# A minibinder for a filamentous hemagglutinin domain protein

Let's begin with a tryptophan. It sits on a strand of our target, a filamentous hemagglutinin N-terminal domain-containing protein from Arcobacteraceae, and lends its broad ring to a largely hydrophobic site. Every structure and binding effect we'll discuss was predicted by computer, not measured.

The target, possibly one domain of the full protein: MFFNHEYKNQFRILKGGLVSLVVASNLYGAPTGGTVVSGTATINQNGNTTNINQSSNKAIINWQDFSIKSNETVNFNQPNANSITLNRVIGNEKSIIDGALNANGQVWLVNSNGVLFGKNAKVNTAGI

The starting minibinder, 63 residues long: MKYFDKNGIIAISKESLPKDVKGIKYIKKEDFIELLKKNFDEKTLKKNGLTFEEIEELFKPVE

Predicted structure:
């Protein structure tokens, strides 16, 4: 049995706020369950860093969960500034972005459960 | 719904977005659909559950 992480108290949560025990199960950092469904990319996780290395100009990755804790980093390494990684969350959890998201191209994140940016979020991408 | 500009993350959500996150910008449903069609072919989008109808469902109010 796990509690919600204490860092949840640092989020602005508008609806469906996630609470419970400070648990490792609620907002395990680092995106999980990534499957490249279009294009070519690899996903490597070392410690608190997730590296997505994309060799195609465009890719689609389905994720079970996509969240970034305040002490975590997700890097998208893409061929150029016009490259796109479309990330779709297919699981049932919202995405809580409270850490670093870096990219040299565009990163699209789609989550019908919602996306929440915490006060510690650091986003450095080329955008769209 | 929430979206991000060309220098940020594109997110589609039924929930509000924090005001103080840089590089984030709202994008209309129609503009997002145009970006999808412009950057991905329809067969790829359909295979991955991102058809026009499925994107429309993301923008609908929660019942």
């Amino acid at each position: 049995m796990f509690f919600n992480h204490e860092y949840k108290n640092q989020f602005r949560i508008l609806k469906g706020g996630l609470v419970s025990l400070v648990v490792a199960s609620n907002l395990y950092g680092a995106p999980t369950g990534g499957t490249v469904v279009s294009g070519t990319a690899t996903i490597n996780q070392n410690g608190n860093t997730t590296n997505i290395n994309q060799s195609s100009n465009k890719a689609i990755i389905n994720w079970q969960d996509f969240s970034i804790k305040s002490n975590e980093t997700v890097n998208f390494n893409q061929p150029n500034a016009n490259s796109i990684t479309l990330n779709r969350v297919i699981g049932n959890e919202k995405s809580i972005i409270d850490g670093a998201l870096n990219a040299n191209g565009q990163v699209w994140l789609v989550n019908s459960n919602g996306v929440l940016f915490g006060k510690n979020a650091k986003v450095n991408t080329a955008g769209i | 719904m929430k979206y991000f500009d060309k220098n940020g993350i594109i997110a589609i959500s039924k929930e509000s977005l924090p005001k103080d996150v840089k590089g984030i910008k709202y994008i209309k449903k129609e503009d997002f659909i145009e970006l999808l069609k412009k950057n991905f072919d329809e067969k790829t989008l359909k295979k991955n559950g991102l058809t026009f109808e499925e994107i429309e469902e993301l923008f609908k109010p929660v019942e």

That tryptophan is the target's Trp108. In the starting model, the binder's second strand paired with the target's backbone beside it, while the first helix and the following loop lay over the ring. Each trial mutated the parent, meaning the best binder so far.

## Trial 1: Gln9, Glu11 and Asn13

The form with glutamine in place of Ile9, glutamate in place of Ala11 and asparagine in place of Ser13 was predicted to grip the target less tightly. It had no reliable placement. These second-strand positions had rested on the target's Phe117, Val123, Val115 and Gly114. Burying polar groups there probably cost too much, though we can't single out one mutation.

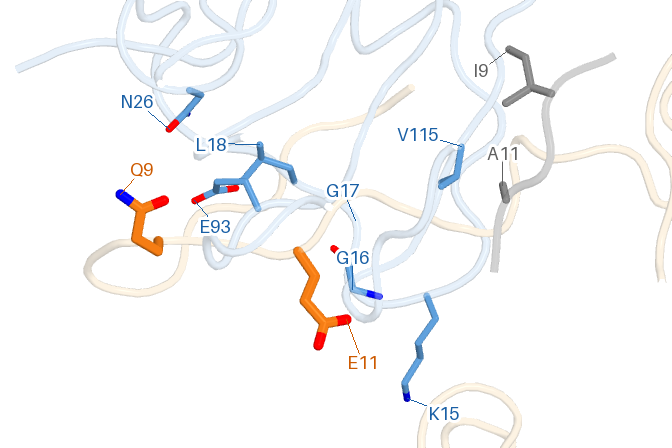
Gln9 and Glu11, laid onto the parent's pose, with target residues including Glu93 and Val115; old side chains are gray, new ones orange and the target's blue. Only one of the repeated predictions is pictured each time, with dashes for its possible hydrogen bonds; the description keeps to bonds found in a majority of the models.

## Trial 2: Gln4

Glutamine in place of Phe4 gave a binder likely on par with the parent, which was kept. This first-strand phenylalanine had only grazed the target's Ile128, and glutamine only grazed Thr125. The pose shifted, bringing the binder's Ile9 onto the target's Val107. Apparently the ring had contributed little.

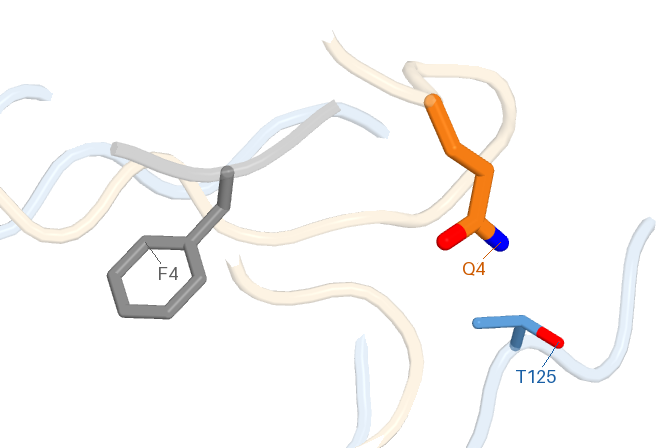
Glutamine in place of Phe4 with the target's Thr125, the old binder laid onto the new pose.

## Trial 3: Tyr6, Tyr40 and Lys58

With tyrosine in place of Lys6, tyrosine in place of Phe40 and lysine in place of Leu58, the target was predicted to find a tighter partner. This became the parent.

On the first strand, Lys6 had made no lasting contact, whereas tyrosine lay against the target's Phe117. In the loop, Tyr40 kept phenylalanine's contacts with the target's Lys58, Ile60, Ile84 and Leu86, lost Trp108, and hydrogen-bonded to the backbone of Ala59 and Leu86. Tyrosine can do both jobs because its ring carries a hydroxyl.

The binder's new Lys58 looked less helpful, trading leucine's contact with the target's Ser112 for a spot near the like-charged Arg88. The pose also shifted, so the credit belongs to the set.

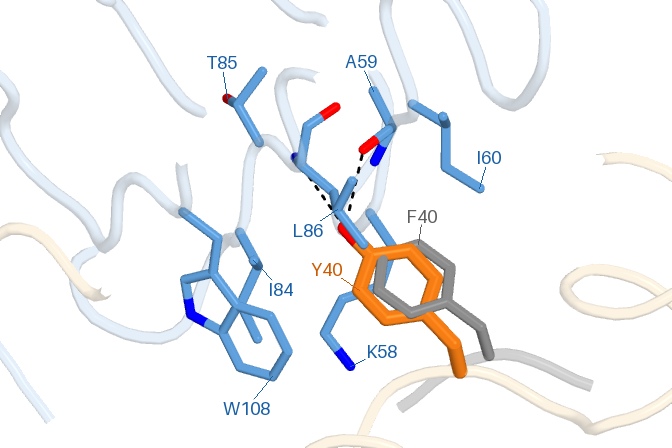
Tyrosine in place of Phe40, with target residues including Ala59, Ile60, Leu86 and Trp108.

## Trial 4: Lys36, Phe39 and Glu58

The form with lysine in place of Leu36, phenylalanine in place of Asn39 and glutamate in place of Lys58 was predicted to hold on less tightly. Its position was uncertain. On the first helix, Leu36 had brushed the target's Leu86 and Trp108, and Asn39 had leaned on its Lys58 and Ile84. Glutamate might have relieved repulsion from the target's Arg88, but any benefit was perhaps outweighed by the new charge and bulk on the helix.

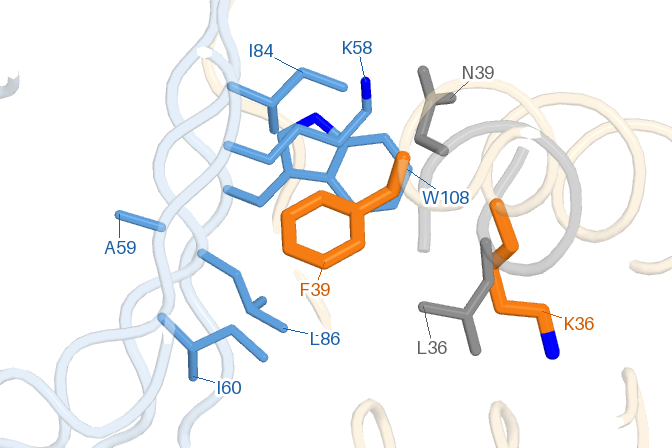
Phe39 and Lys36, with target residues including Lys58, Ile84, Leu86 and Trp108.

## Trial 5: Trp17

Tryptophan in place of Leu17 was likely a match for the parent. From the third strand, leucine had just reached the target's Leu116, while tryptophan settled against both Val115 and Leu116. More contact brought no clear predicted gain, so leucine stayed.

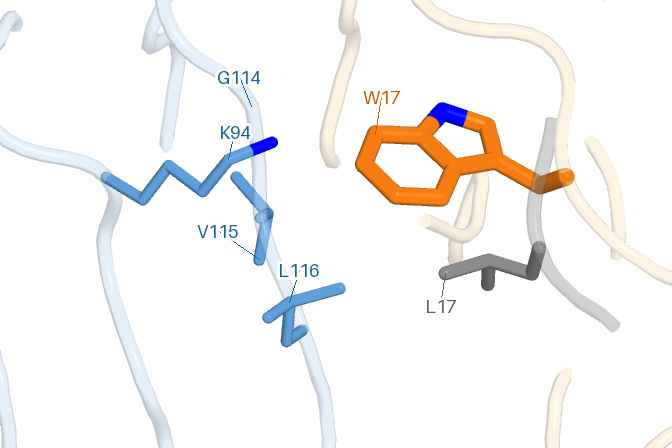
Tryptophan in place of Leu17, with the target's Lys94, Gly114, Val115 and Leu116.

## Trial 6: Gln12, Tyr36 and Lys50

Given glutamine in place of Ile12, tyrosine in place of Leu36 and lysine in place of Leu50, the target was expected to find a looser partner. No dependable pose emerged. Ile12 had covered the target's Val110 while pairing with the backbone of Leu109 and Asn111. The loop residue Leu50 had touched the target's Ile60, Leu86 and Arg88. Polar replacements plausibly spoiled this packing, with lysine also facing a like charge, and tyrosine may have crowded the helix.

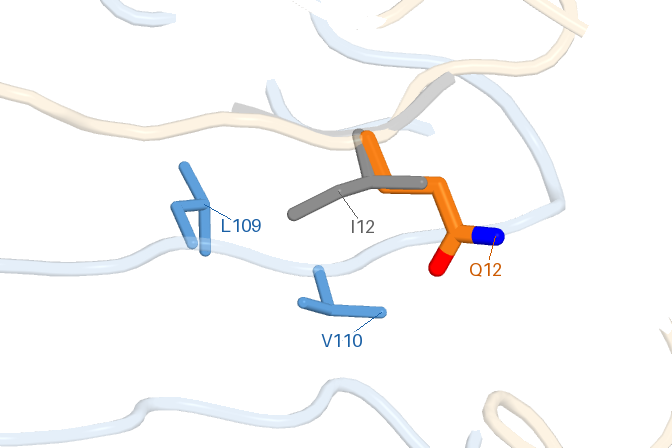
Glutamine in place of Ile12, with the target's Leu109 and Val110.

## Trial 7: Trp35

The form with tryptophan in place of Leu35 was predicted to grip less tightly. Leucine had pressed from the first helix onto the target's Trp108, and the variant couldn't be placed with confidence. Since both side chains are hydrophobic, the likelier trouble was fitting so large a ring.

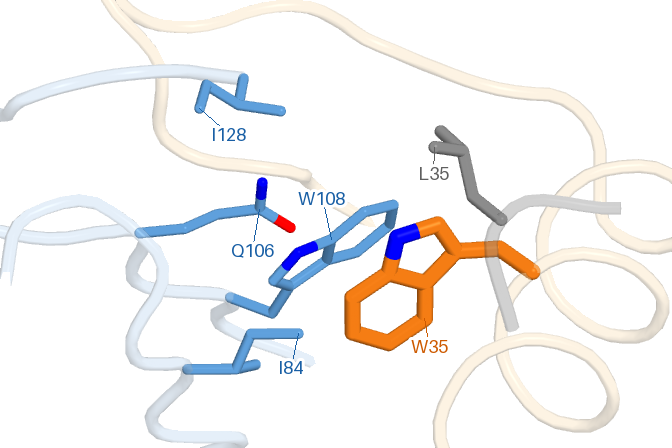
Tryptophan in place of Leu35, with the target's Ile84, Gln106, Trp108 and Ile128.

## Trial 8: Glu5, Gln35 and Leu59

Glutamate in place of Asp5, glutamine in place of Leu35 and leucine in place of Phe59 made a binder likely level with the parent, which stayed. Position 5 lost a glancing contact with the target's Ile128. Leu59 kept the target's Ser112 but gave up Val110 and Asn111, while the binder's Asn7 gained a backbone hydrogen bond to the target's Thr125. Notice that glutamine still lay on Trp108, suggesting that position 35 could accept a slender polar side chain.

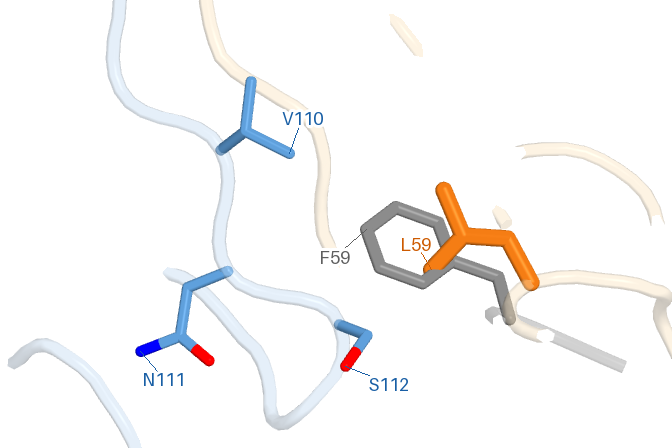
Leucine in place of Phe59, with the target's Val110, Asn111 and Ser112.

## Trial 9: Val10, Ile36 and Asp39

With valine in place of Ile10, isoleucine in place of Leu36 and aspartate in place of Asn39, the target was predicted to find a looser partner. The pose was unresolved. Ile10 had paired with the backbone of the target's Val107 and Leu109 and fitted against Trp108 and Ile128. Valine may have underfilled that space, but the helix also acquired a branch near its backbone and a charge near the target's Ile84, so the cause stayed open.

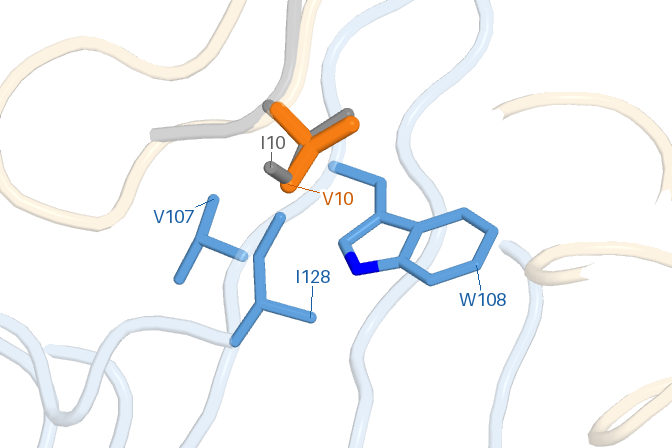
Valine in place of Ile10, with the target's Val107, Trp108 and Ile128.

## Trial 10: Ala8, Asp40 and Lys50

The form with alanine in place of Gly8, aspartate in place of Tyr40 and lysine in place of Leu50 was predicted to grip far less tightly. It lacked a trustworthy pose. Gly8, in a loop, had made a backbone hydrogen bond to the target's Thr125, perhaps using glycine's flexibility. The other mutations put charges where hydrophobic groups had covered the target's Ile60 and Leu86, a plausible source of so large a loss.

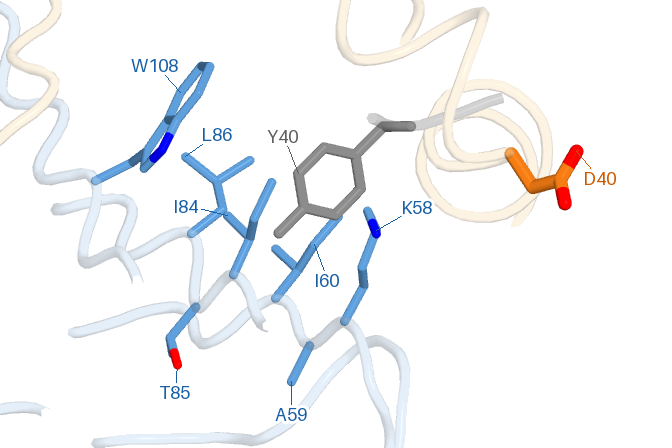
Aspartate in place of Tyr40, with target residues including Ile60, Ile84 and Leu86.

## Trial 11: Tyr10

Tyrosine in place of Ile10 likely made a poorer binder than the parent. The model offered no firm placement. Isoleucine had nestled against the target's Trp108 and Ile128, and a long, rigid ring probably couldn't fit there without disturbing the paired strands.

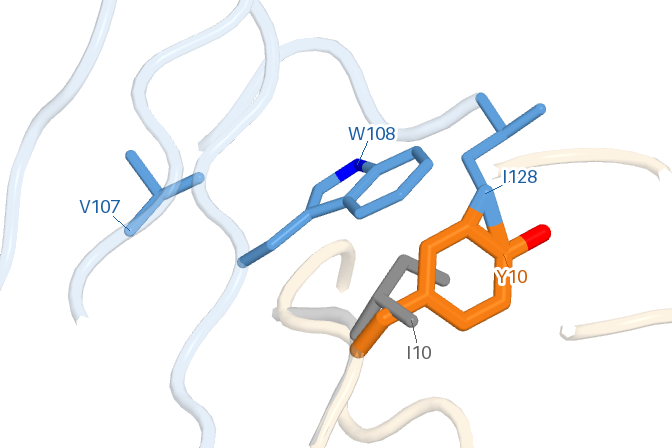
Tyrosine in place of Ile10, with the target's Val107, Trp108 and Ile128.

## Trial 12: Arg14, Thr35 and Arg36

Given arginine in place of Lys14, threonine in place of Leu35 and arginine in place of Leu36, the target was expected to find a looser partner. Again the pose was uncertain. Lys14 had only skimmed the target's Ser112 from a loop, so suspicion falls on the helix residues facing Trp108. Threonine is short and favors helices less than leucine or glutamine, and arginine brought charge to a hydrophobic surface.

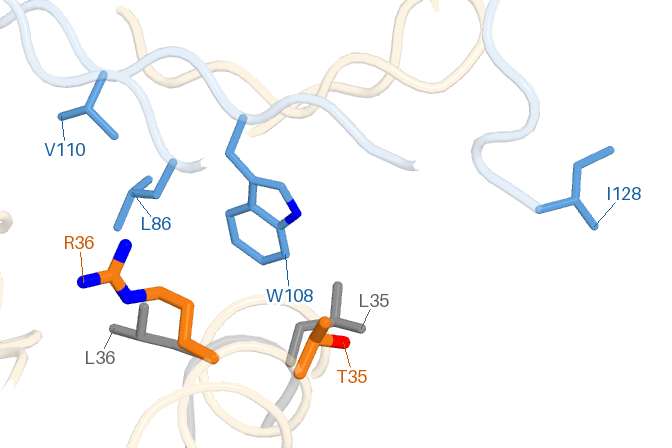
Thr35 and Arg36, with the target's Leu86, Trp108, Val110 and Ile128.

## Trial 13: Gln8, Val12 and Trp48

The form with glutamine in place of Gly8, valine in place of Ile12 and tryptophan in place of Asn48 was predicted to hold the target less tightly. No convincing arrangement appeared. Gly8 had bonded to the target's Thr125, and Ile12 had covered Val110. Asn48, on the second helix, had touched the target's Val37 and made a backbone hydrogen bond to Arg88. This trial alone couldn't tell us which change mattered.

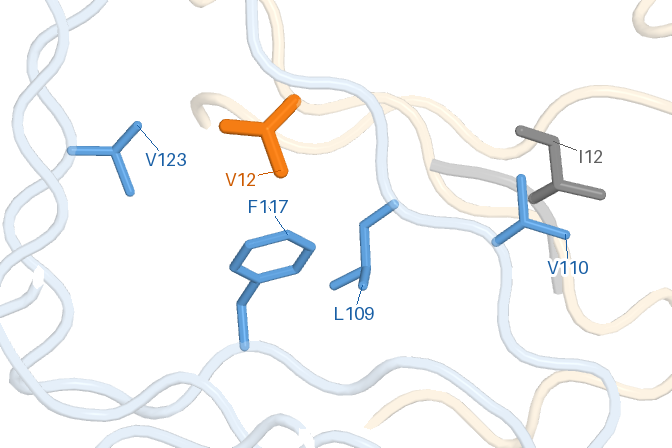
Valine in place of Ile12, laid onto the parent's pose, with the target's Leu109, Val110, Phe117 and Val123.

## Trial 14: Gln40

Glutamine in place of Tyr40 likely made a far poorer binder than the parent. It couldn't be positioned reliably. Here position 40 changed alone. Glutamine can form hydrogen bonds, but it has no ring to spread across the target's Ile60, Ile84 and Leu86. Phenylalanine had occupied this spot without a hydroxyl, so the ring appears to be what mattered most.

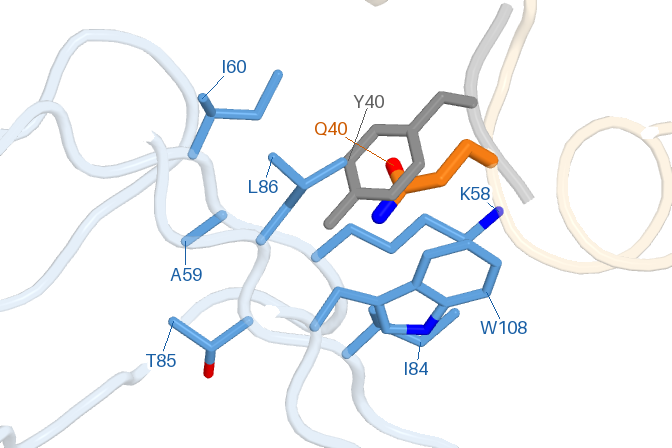
Glutamine in place of Tyr40, with target residues including Ala59, Ile60, Ile84 and Leu86.

## Trial 15: Val12

With valine in place of Ile12, the target was predicted to find a tighter partner. This became the parent. Valine kept the same backbone bonds to the target's Leu109 and Asn111 and the same packing on Val110, so the contacts don't explain the gain. The result does suggest that the loss in trial 13 came from Gln8, Trp48 or the combination.

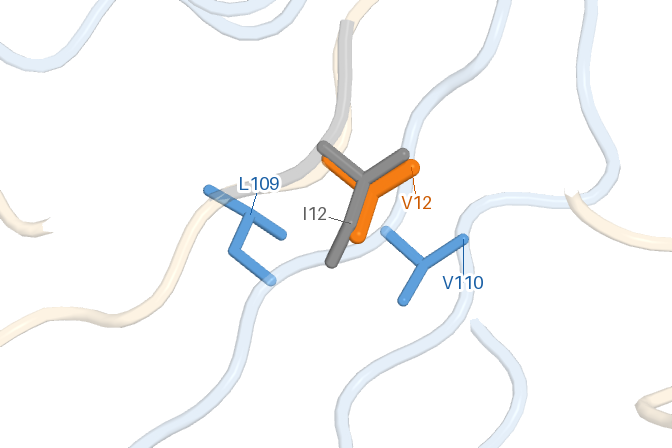
Valine in place of Ile12, with the target's Leu109 and Val110.

## Trial 16: Val5, Phe11 and Ile16

The form with valine in place of Asp5, phenylalanine in place of Ala11 and isoleucine in place of Ser16 was predicted to grip far more tightly. All three were kept.

Ala11 had touched only the target's Val115, whereas phenylalanine spanned Leu109, Val115 and Phe117. On the third strand, Ser16 had made no steady contact, but isoleucine met the target's Phe117. Val5, like aspartate, merely grazed the target's Ile128. Meanwhile the binder's Ile9 left the target's Phe117 for Val107 and Thr125. Fuller burial of this hydrophobic patch probably drove the gain, though no mutation was tested alone.

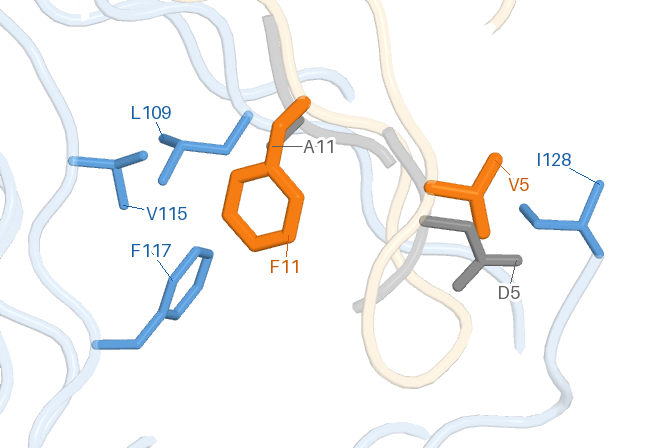
Phe11 and Val5, with the target's Leu109, Val115, Phe117 and Ile128.

## What this target wants

The best design came from trial 16: MKYFVYNGIIFVSKEILPKDVKGIKYIKKEDFIELLKKNYDEKTLKKNGLTFEEIEEKFKPVE

It carried Val5, Tyr6, Phe11, Val12, Ile16, Tyr40 and Lys58, and was predicted to bind far better than the starting design, with a confidently modelled interface.

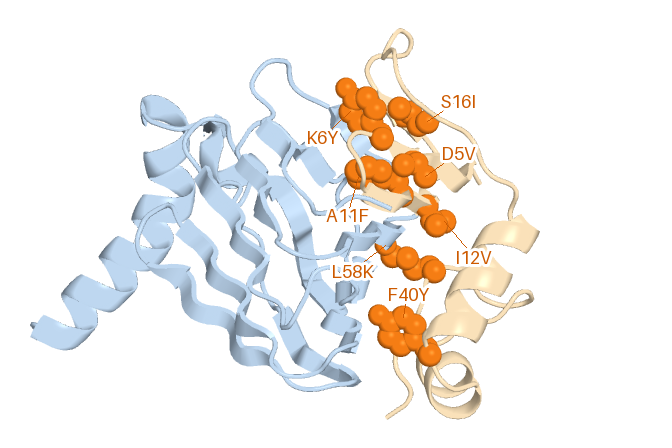
The final complex, with the target pale blue, the binder pale orange and side chains that differ from the start as orange spheres.

So what did the predictions favor? First, a hydrophobic binder strand paired with the target's Val107, Leu109 and Asn111. That meant isoleucine at 9 and 10, phenylalanine at 11 and a compact valine at 12, with Tyr6 and Ile16 helping to cover the target's Phe117.

Second, they favored an aromatic ring at binder position 40, over the target's Ile60, Ile84 and Leu86, with Leu50 nearby. The binder's Phe32, Leu35 and Leu36 covered Trp108, although position 35 also tolerated glutamine. Positions 4 and 17 were forgiving of the changes tried.

The clearest things to avoid were losing the ring at 40 and adding large rings at 10 or 35. Polar side chains at 9, 11 or 12, lysine at 50, and replacements for Gly8, Leu36 or Asn39 also accompanied weaker predicted binding, but only alongside other mutations, so treat those as cautions.